Student: What surface does this 85-residue minibinder cover on its target, the Timeless N-terminal domain-containing protein from Strongyloidea?

The target sequence is: MLSVSDKMEVIVQGTISALGYLEDGVYYQEPDCFETIRDLIRFLRTDSRNLLARKICGERNIIVNDLIPIIKSDNLKEKMFDITLRLLANLTQPAIVSLQGKQPEDRDEWQTFWLLEENLRRAKLAFADVRFFAVLKEKLEKYFLHTVSHSFLQLFIGHLHLHC

The starting binder is: MTAIEKFKVKVDKAAEARDADALLEVAQQMLDYIQASKDTSELMQVKKDDIAQAHEEVQEAKEEGNVKFMIELAQDQVEILNQGQ

Predicted structure:
């Protein structure tokens, strides 16, 4: 019999698998990709599933494998661009924000903190490697966006100063 | 009774009645509530963004006639308001 945690992990893994796949530089969205991203955002913004969903998103490296390719897609619909950007912003918030401002106290909590910080570090390196923010800046100017979160704006500003 | 406890009661009542208009109204009230906060911390900004996003989703769910999803989204808003309490 699966525990509640094991059942939730299966649900989160299954949701992530429903995004789509990248092949030969082209991203193929599953039919429900929009709803899948919406569901992931819901997991990430509620306390009951937040840390588990962030850990699995990091393990699956969805920023590199899915979200960046979606954003770079030709003829991307504005609504799809917007919701993907919201997921990216959520996944790139500081670890202390994901921990609700509570400093880690024991080994397990510190391990979670460092995992989340490592996920953020990898995302920043990936953005720099593919010059992602140049593409994003062009699209932001094109789409008159009003949905950029504070955390994502900080990452965007930080990238403009990043040289690695 | 705190404001957040009052919102939970309103959400529960609207959910029991499956009242889409009441669900959207309380979702708007929760948005107005959090946006009135003068707290400039990063944690508060994330809460404000999450509440605003959920409110947009409540509006879209109402346009689609999806009351069940509206209930879930309004309940999400209450949970977000409780974060860090």
């Amino acid at each position: 019999m699966l525990s509640v945690s094991d059942k939730m992990e299966v649900i989160v893994q299954g949701t992530i698998s429903a995004l789509g796949y990248l092949e030969d530089g082209v991203y193929y969205q599953e039919p429900d990709c929009f709803e899948t991203i919406r569901d992931l955002i819901r997991f990430l913004r509620t306390d009951s599933r937040n840390l588990l969903a962030r850990k699995i998103c990091g393990e699956r490296n969805i920023i590199v494998n899915d979200l960046i390719p979606i954003i770079k897609s030709d003829n991307l619909k504005e609504k799809m661009f917007d919701i993907t950007l919201r997921l990216l912003a959520n996944l790139t918030q500081p670890a202390i924000v994901s921990l609700q401002g509570k400093q880690p106290e024991d080994r397990d909590e510190w391990q979670t903190f460092w995992l989340l910080e490592e996920n953020l570090r990898r995302a920043k390196l990936a953005f720099a490697d593919v010059r992602f923010f140049a593409v994003l800046k062009e699209k932001l100017e094109k789409y008159f966006l009003h949905t950029v979160s504070h955390s994502f704006l900080q990452l965007f500003i930080g990238h403009l100063h990043l040289h690695c | 009774m705190t404001a957040i406890e009052k919102f939970k009661v309103k959400v529960d009542k609207a959910a029991e009645a499956r009242d889409a208009d009441a669900l959207l109204e309380v979702a708007q009230q929760m948005l107005d509530y959090i946006q009135a906060s003068k707290d400039t911390s990063e944690l508060m900004q994330v809460k404000k963004d999450d509440i605003a996003q959920a409110h947009e989703e409540v509006q879209e769910a109402k346009e689609e006639g999806n009351v069940k999803f509206m209930i879930e989204l309004a309940q999400d808003q209450v949970e977000i308001l409780n974060q860090g309490q």

Tutor: It covers a helical stretch bearing target residues R38, R42, R45 and T46, along with D47, R86 and a patch formed by P94, V97 and Q100. The binder meets them with its third and fourth helices and its tail. Every structure and binding outcome here comes from prediction rather than measurement.

Student: Call the best design so far the parent. In the first trial, which way do the binder mutations E42→Q, V46→L and E57→P together move binding?

Tutor: Downward, by prediction. All three sit in helix 3. In the parent, E42 lies against target P94 and V97, V46 also touches V97, and E57 forms a salt bridge with target R45. The variant has no reliable placement on the target. Proline may disrupt the helix, but this trial cannot separate the three effects.

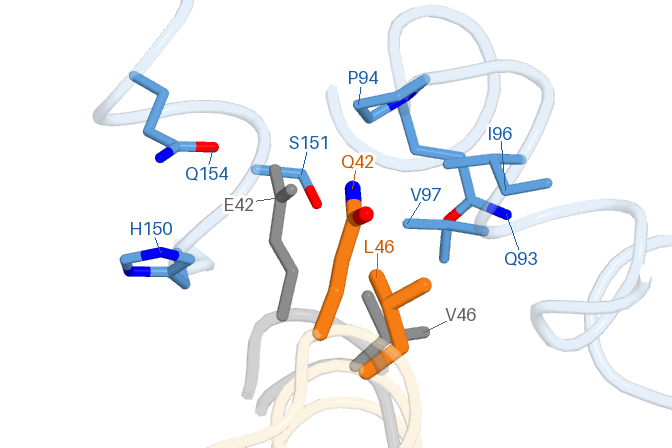
E42→Q and V46→L are overlaid on the parent's pose near target P94 and V97, with old side chains gray, new ones orange and target residues blue. Each close-up shows one of several predicted models, with close polar atoms joined by dashes; the text goes by what most predictions agree on, which may be fewer bonds.

Student: Does the D76→L variant outperform the parent?

Tutor: No, it is predicted to underperform. From helix 4, D76 makes salt bridges with target R42 and R45 and rests against T46. Leucine offers those arginines no negative charge, which may be why the variant finds no dependable binding position.

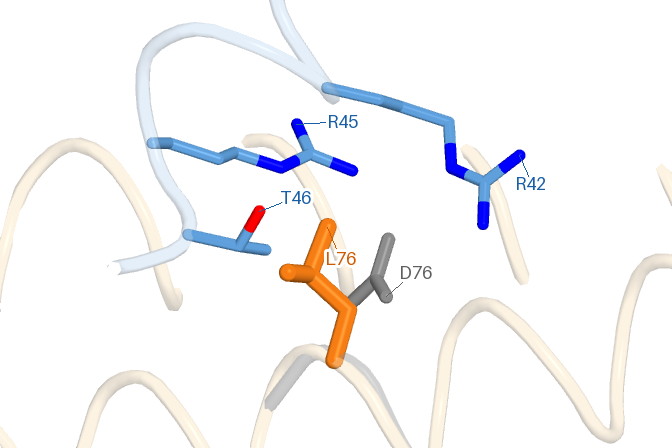
D76→L is overlaid on the parent's pose beside target R42, R45 and T46.

Student: Is E57→G an improvement?

Tutor: No, its predicted binding is on par, so the parent stays. The salt bridge to target R45 disappears, and glycine makes no consistent contact in its place. That bridge seems dispensable in this design, so its loss alone probably doesn't explain the first trial.

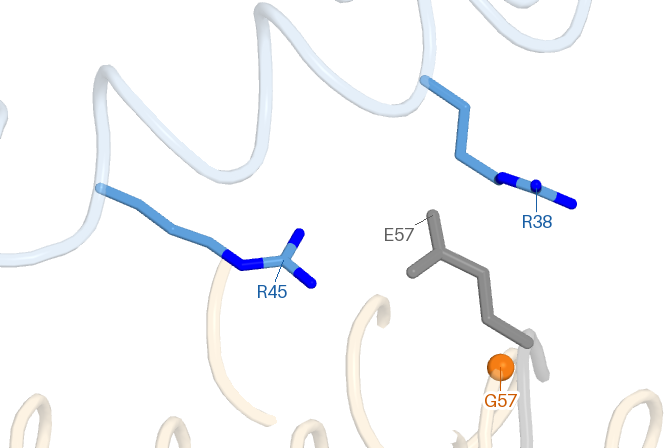
E57→G is shown with target R38 and R45.

Student: Imagine a binder that differs from the parent only by D50→V. How does its affinity compare?

Tutor: Its expected affinity is lower. D50, in helix 3, lies against target R45, and with valine the docking becomes uncertain. A polar side chain may suit that arginine better, and valine's branching close to the backbone is also unfavorable in helices.

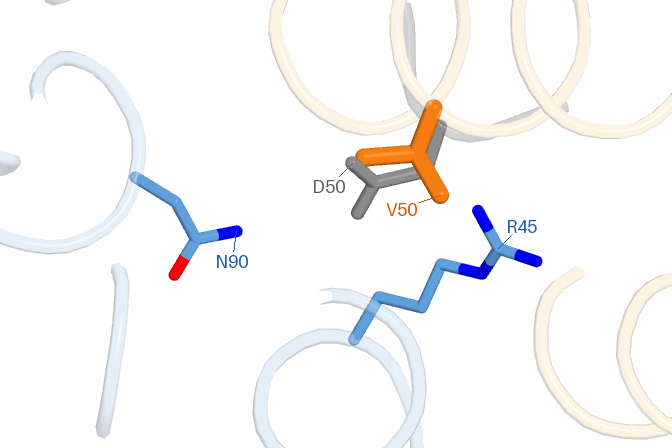
D50→V is superimposed on the parent's pose near target R45 and N90.

Student: Where does D76→E land relative to the parent?

Tutor: Below it in predicted binding. Glutamate keeps the charge that pairs with target R42 and R45, yet no trustworthy arrangement emerges. It is one carbon longer than aspartate, so taken with the leucine result, this suggests that reach matters here as well as charge.

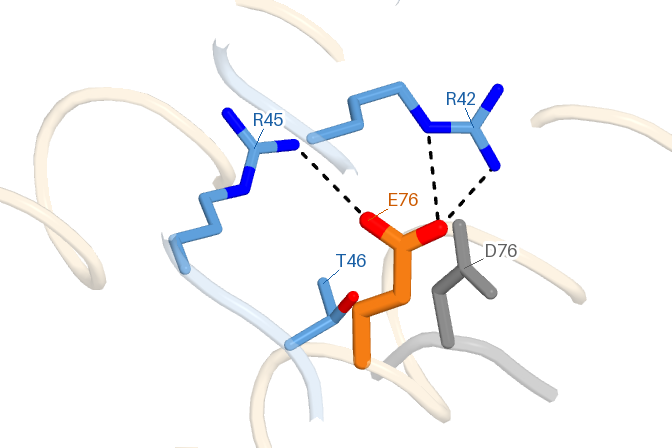
D76→E is shown with target R42, R45 and T46.

Student: Would you keep E79→I or drop it?

Tutor: Keep it; predicted binding improves greatly, and this variant becomes the parent. In helix 4, E79 touches target T46 and hydrogen-bonds to the backbone of target D47. Isoleucine gives up that bond but stays against T46. Its nonpolar surface plausibly suits the threonine's methyl group and avoids the cost of partly burying a charge.

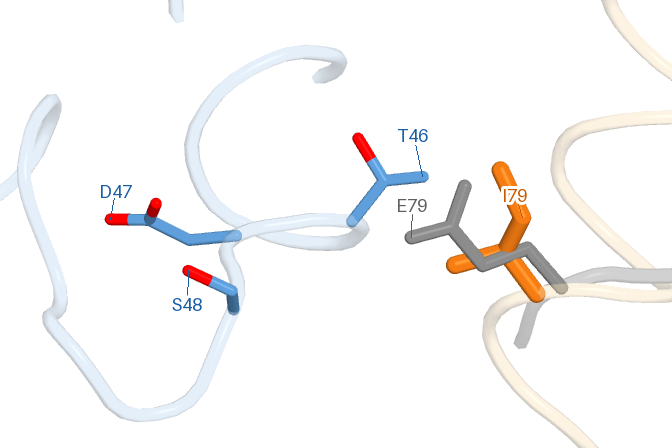
E79→I is shown with target T46, D47 and S48.

Student: With I79 in place, in what direction, if any, does I80→D move binding?

Tutor: Sharply downward in the prediction. I80, also in helix 4, presses against target R45, while the aspartate variant cannot be placed with confidence. An acid beside arginine sounds attractive, but arginine also has a hydrocarbon stem, and this position probably supplies nonpolar packing.

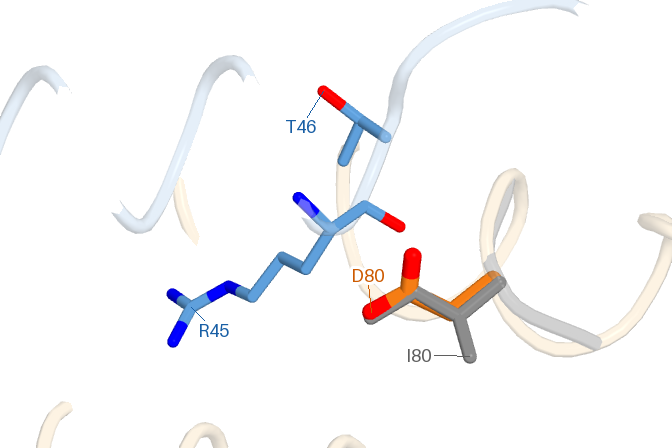
I80→D is overlaid on the parent's pose beside target R45 and T46.

Student: Does A54→W outperform the parent?

Tutor: No, its computed binding is far weaker. A54 in helix 3 only grazes target R45. Tryptophan makes fuller contact, but the binder shifts. Binder D76 loses its salt bridge to R45, and binder Q83 loses both its hydrogen bond to that residue's backbone and its contact with target Q100. The large ring seems to gain its place at their expense.

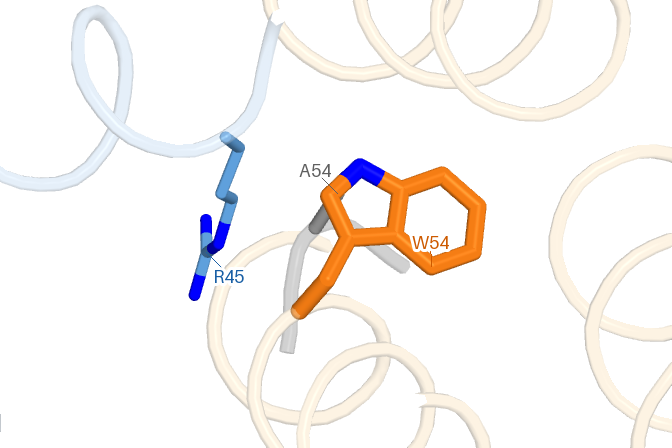
A54→W is shown with target R45.

Student: Is Q83→H an improvement over the parent?

Tutor: No, it's a large predicted step backward. From the tail loop, Q83 hydrogen-bonds to the backbone of target R45 and leans on target Q100. With histidine, the binding mode is unresolved. Its ring can form hydrogen bonds too, but may lack glutamine's reach and flexibility.

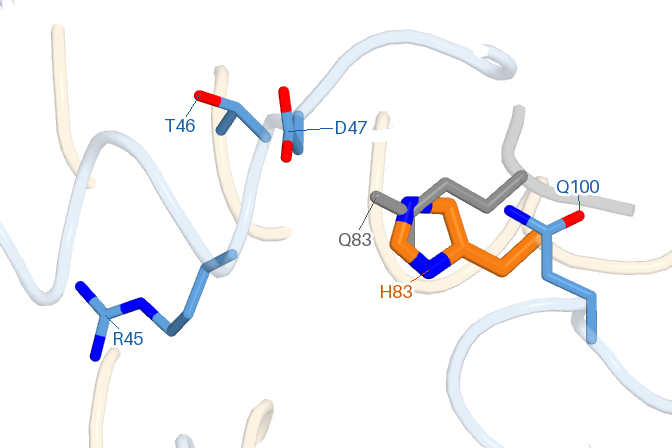
Q83→H is shown with target R45, T46, D47 and Q100.

Student: Suppose the only mutation is E72→A. How does affinity compare?

Tutor: Modelled affinity is much lower. E72 in helix 4 forms a salt bridge with target R42, which alanine hardly reaches. A new contact appears between binder D49 and target H150, but it apparently cannot make up for the missing charge pair.

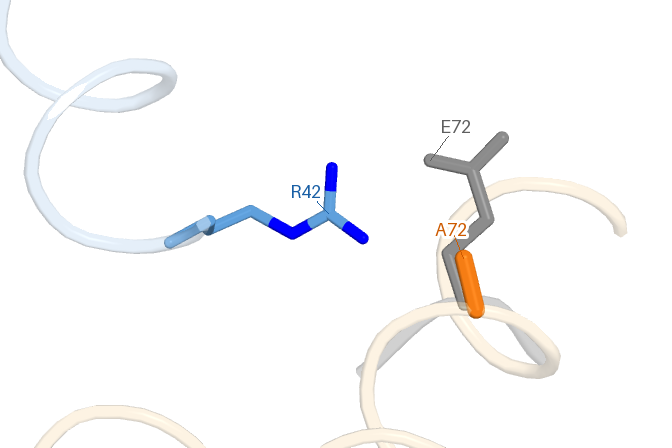
E72→A is shown with target R42.

Student: And where does E72→G land?

Tutor: Below the parent, as predicted binding goes. The salt bridge is lost again, although glycine's backbone makes a hydrogen bond to target R42. That may explain why the setback is smaller than with alanine.

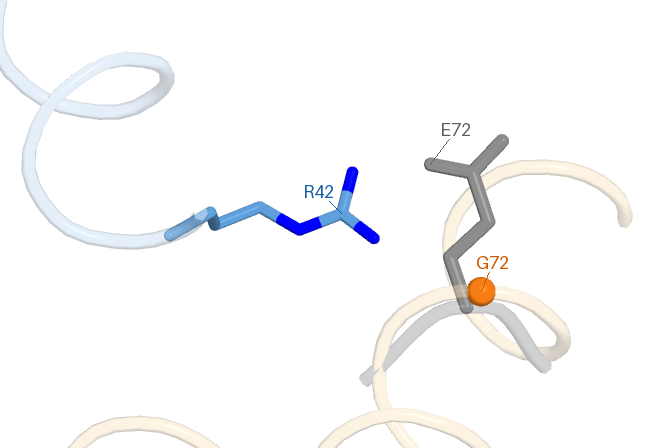
E72→G is shown beside target R42.

Student: Would you keep or drop G84→R?

Tutor: Drop it; predicted binding suffers badly. G84 in the tail uses its backbone to hydrogen-bond with target Q100, and the arginine variant has no convincing fit. The tail may need glycine's freedom to bend, or a bulky positive group may be unwelcome near this arginine-rich surface.

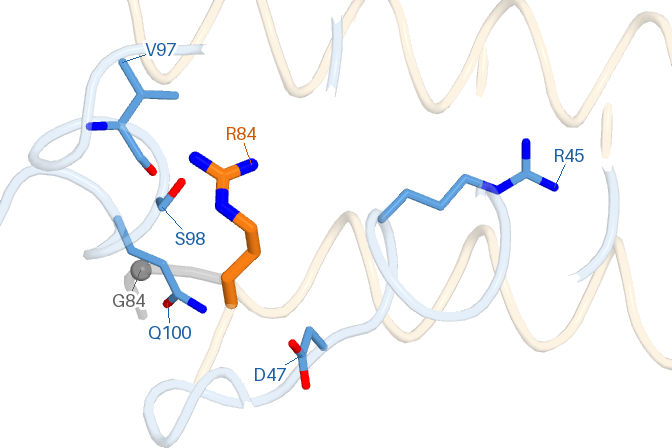
G84→R is superimposed on the parent's pose near target R45, D47, V97 and Q100.

Student: Which way does Q83→S move binding?

Tutor: Steeply downward, by prediction, leaving no well-defined complex. Serine is polar but probably too short to reach both the backbone of target R45 and target Q100. As with histidine, polarity alone does not seem to replace glutamine's geometry.

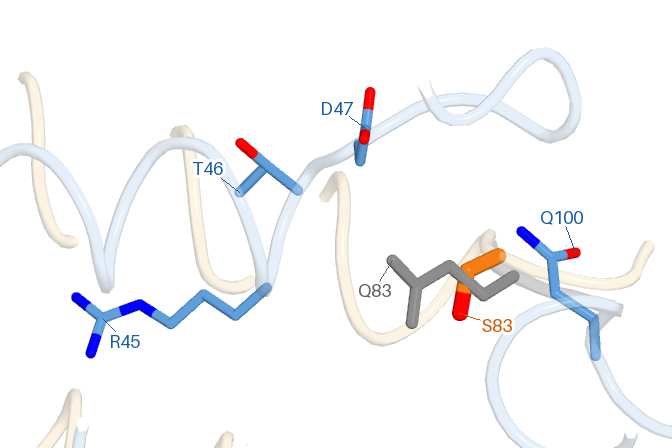
Q83→S is overlaid on the parent's pose near target R45, T46, D47 and Q100.

Student: Does E57→D outperform the parent?

Tutor: No, it is predicted to underperform by a wide margin. E57 pairs with target R45, and with the shorter acid the binder's position is uncertain. Since glycine is tolerated here in the starting design, a lost salt bridge is an incomplete explanation. Aspartate may hold its charge awkwardly, or the newer parent may respond differently; the contacts don't settle it.

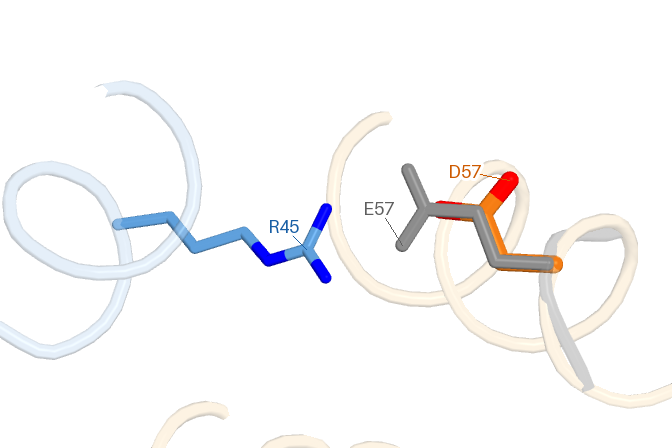
E57→D is superimposed on the parent's pose beside target R45.

Student: Is the combination of L43→F, D50→N and Q77→M an improvement?

Tutor: Yes, a predicted improvement, and all three join I79 in the new parent. In helix 3, L43 touches only target Q100, whereas phenylalanine spreads across V97, Q100 and G101. Binder N50 keeps aspartate's contact with target R45, and position 77 in helix 4 has no persistent target contact before or after. Binder D76 loses its bridge to R45. The broader aromatic packing is a plausible source of the gain, but no mutation is tested alone.

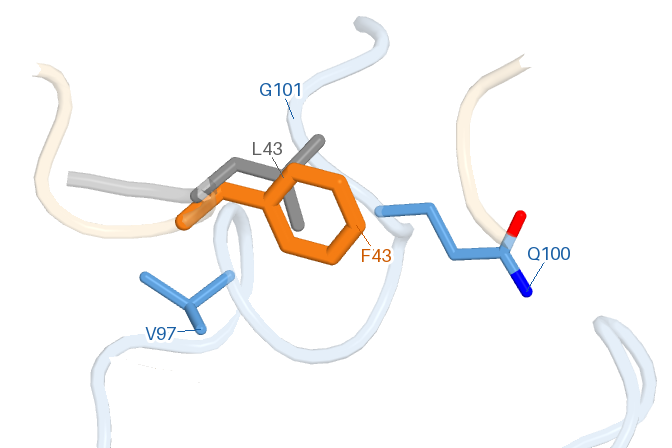
L43→F is shown with target V97, Q100 and G101.

Student: Imagine that parent with F43→I, A54→R and L73→K. How does its affinity compare?

Tutor: Expected affinity is far lower, with no reliable docking. The ring covering target V97, Q100 and G101 is gone. In the parent, A54 just brushes target R45, and L73 in helix 4 brushes target R42 and R45, so both replacements put positive charge near arginines. Repulsion and lost packing could each contribute.

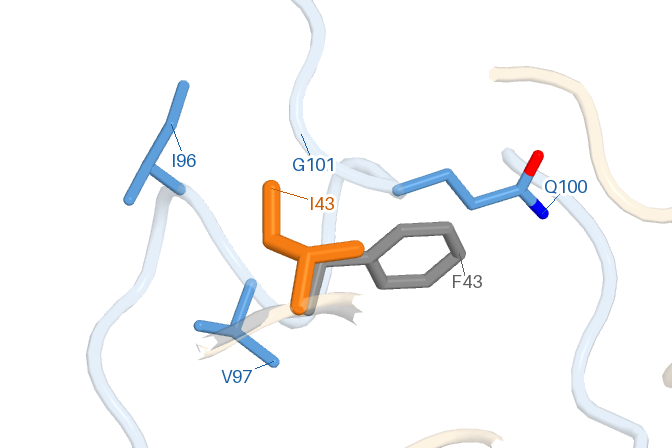
F43→I is overlaid on the parent's pose near target I96, V97, Q100 and G101.

Student: Where does a variant with F43→H, E57→I and E72→L land?

Tutor: Far below the parent in predicted binding, and its placement is unclear. A smaller, more polar ring replaces the phenylalanine against target V97, Q100 and G101, while the acids paired with target R45 and R42 become nonpolar. The earlier losses at binder position 72 make that mutation a suspect, though its share is unknown.

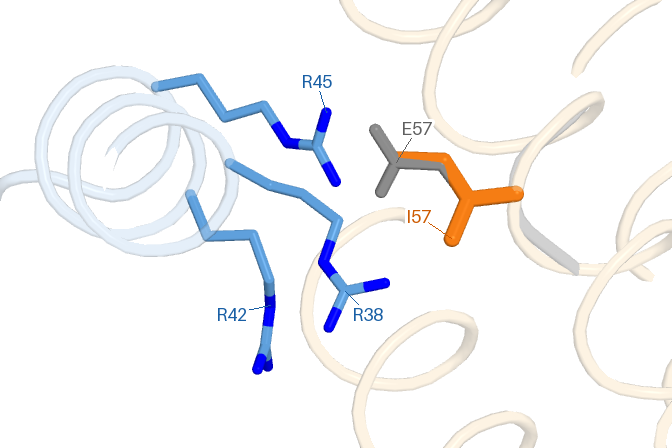
E57→I is superimposed on the parent's pose near target R38, R42 and R45.

Student: Which design comes out best overall?

Tutor: The one carrying L43→F, D50→N, Q77→M and E79→I. It is predicted to bind far better than the start, with a confidently modelled interface.

Its sequence is: MTAIEKFKVKVDKAAEARDADALLEVAQQMLDYIQASKDTSEFMQVKKDNIAQAHEEVQEAKEEGNVKFMIELAQDMVIILNQGQ

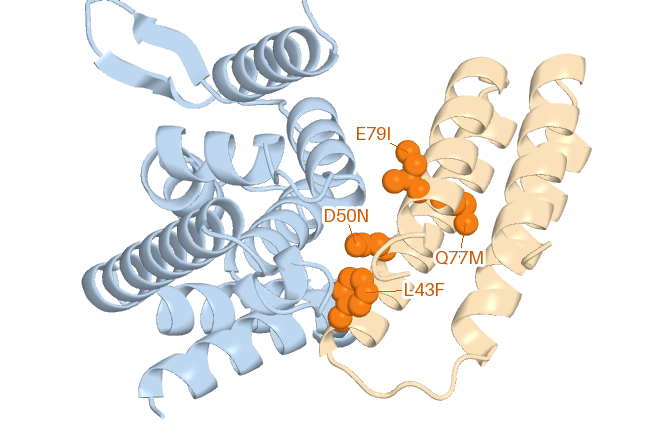
The final complex has the target in pale blue and the binder in pale orange, with side chains that differ from the start as orange spheres.

Student: So what does this target want from a binder?

Tutor: The predictions favor acids facing target R42, specifically glutamate at binder position 72 and aspartate at 76. Beside them they favor nonpolar packing, with I79 on target T46, the clearest single gain, and I80 on target R45 and T46. In the tail they favor Q83 and G84, which hydrogen-bond to the target's R45 backbone and Q100 respectively. On helix 3, the best design has aromatic F43 over the target's V97 patch and polar N50 beside target R45, though their benefit is only seen together with M77.

The predictions argue against bulk at binder position 54, valine at 50, aspartate at 57 or 80, and probably proline within helix 3 or added positive charge near the target's arginines. They also caution against assuming that similar residues are interchangeable: at 57 and 76, swapping one acid for the other is enough to weaken computed binding.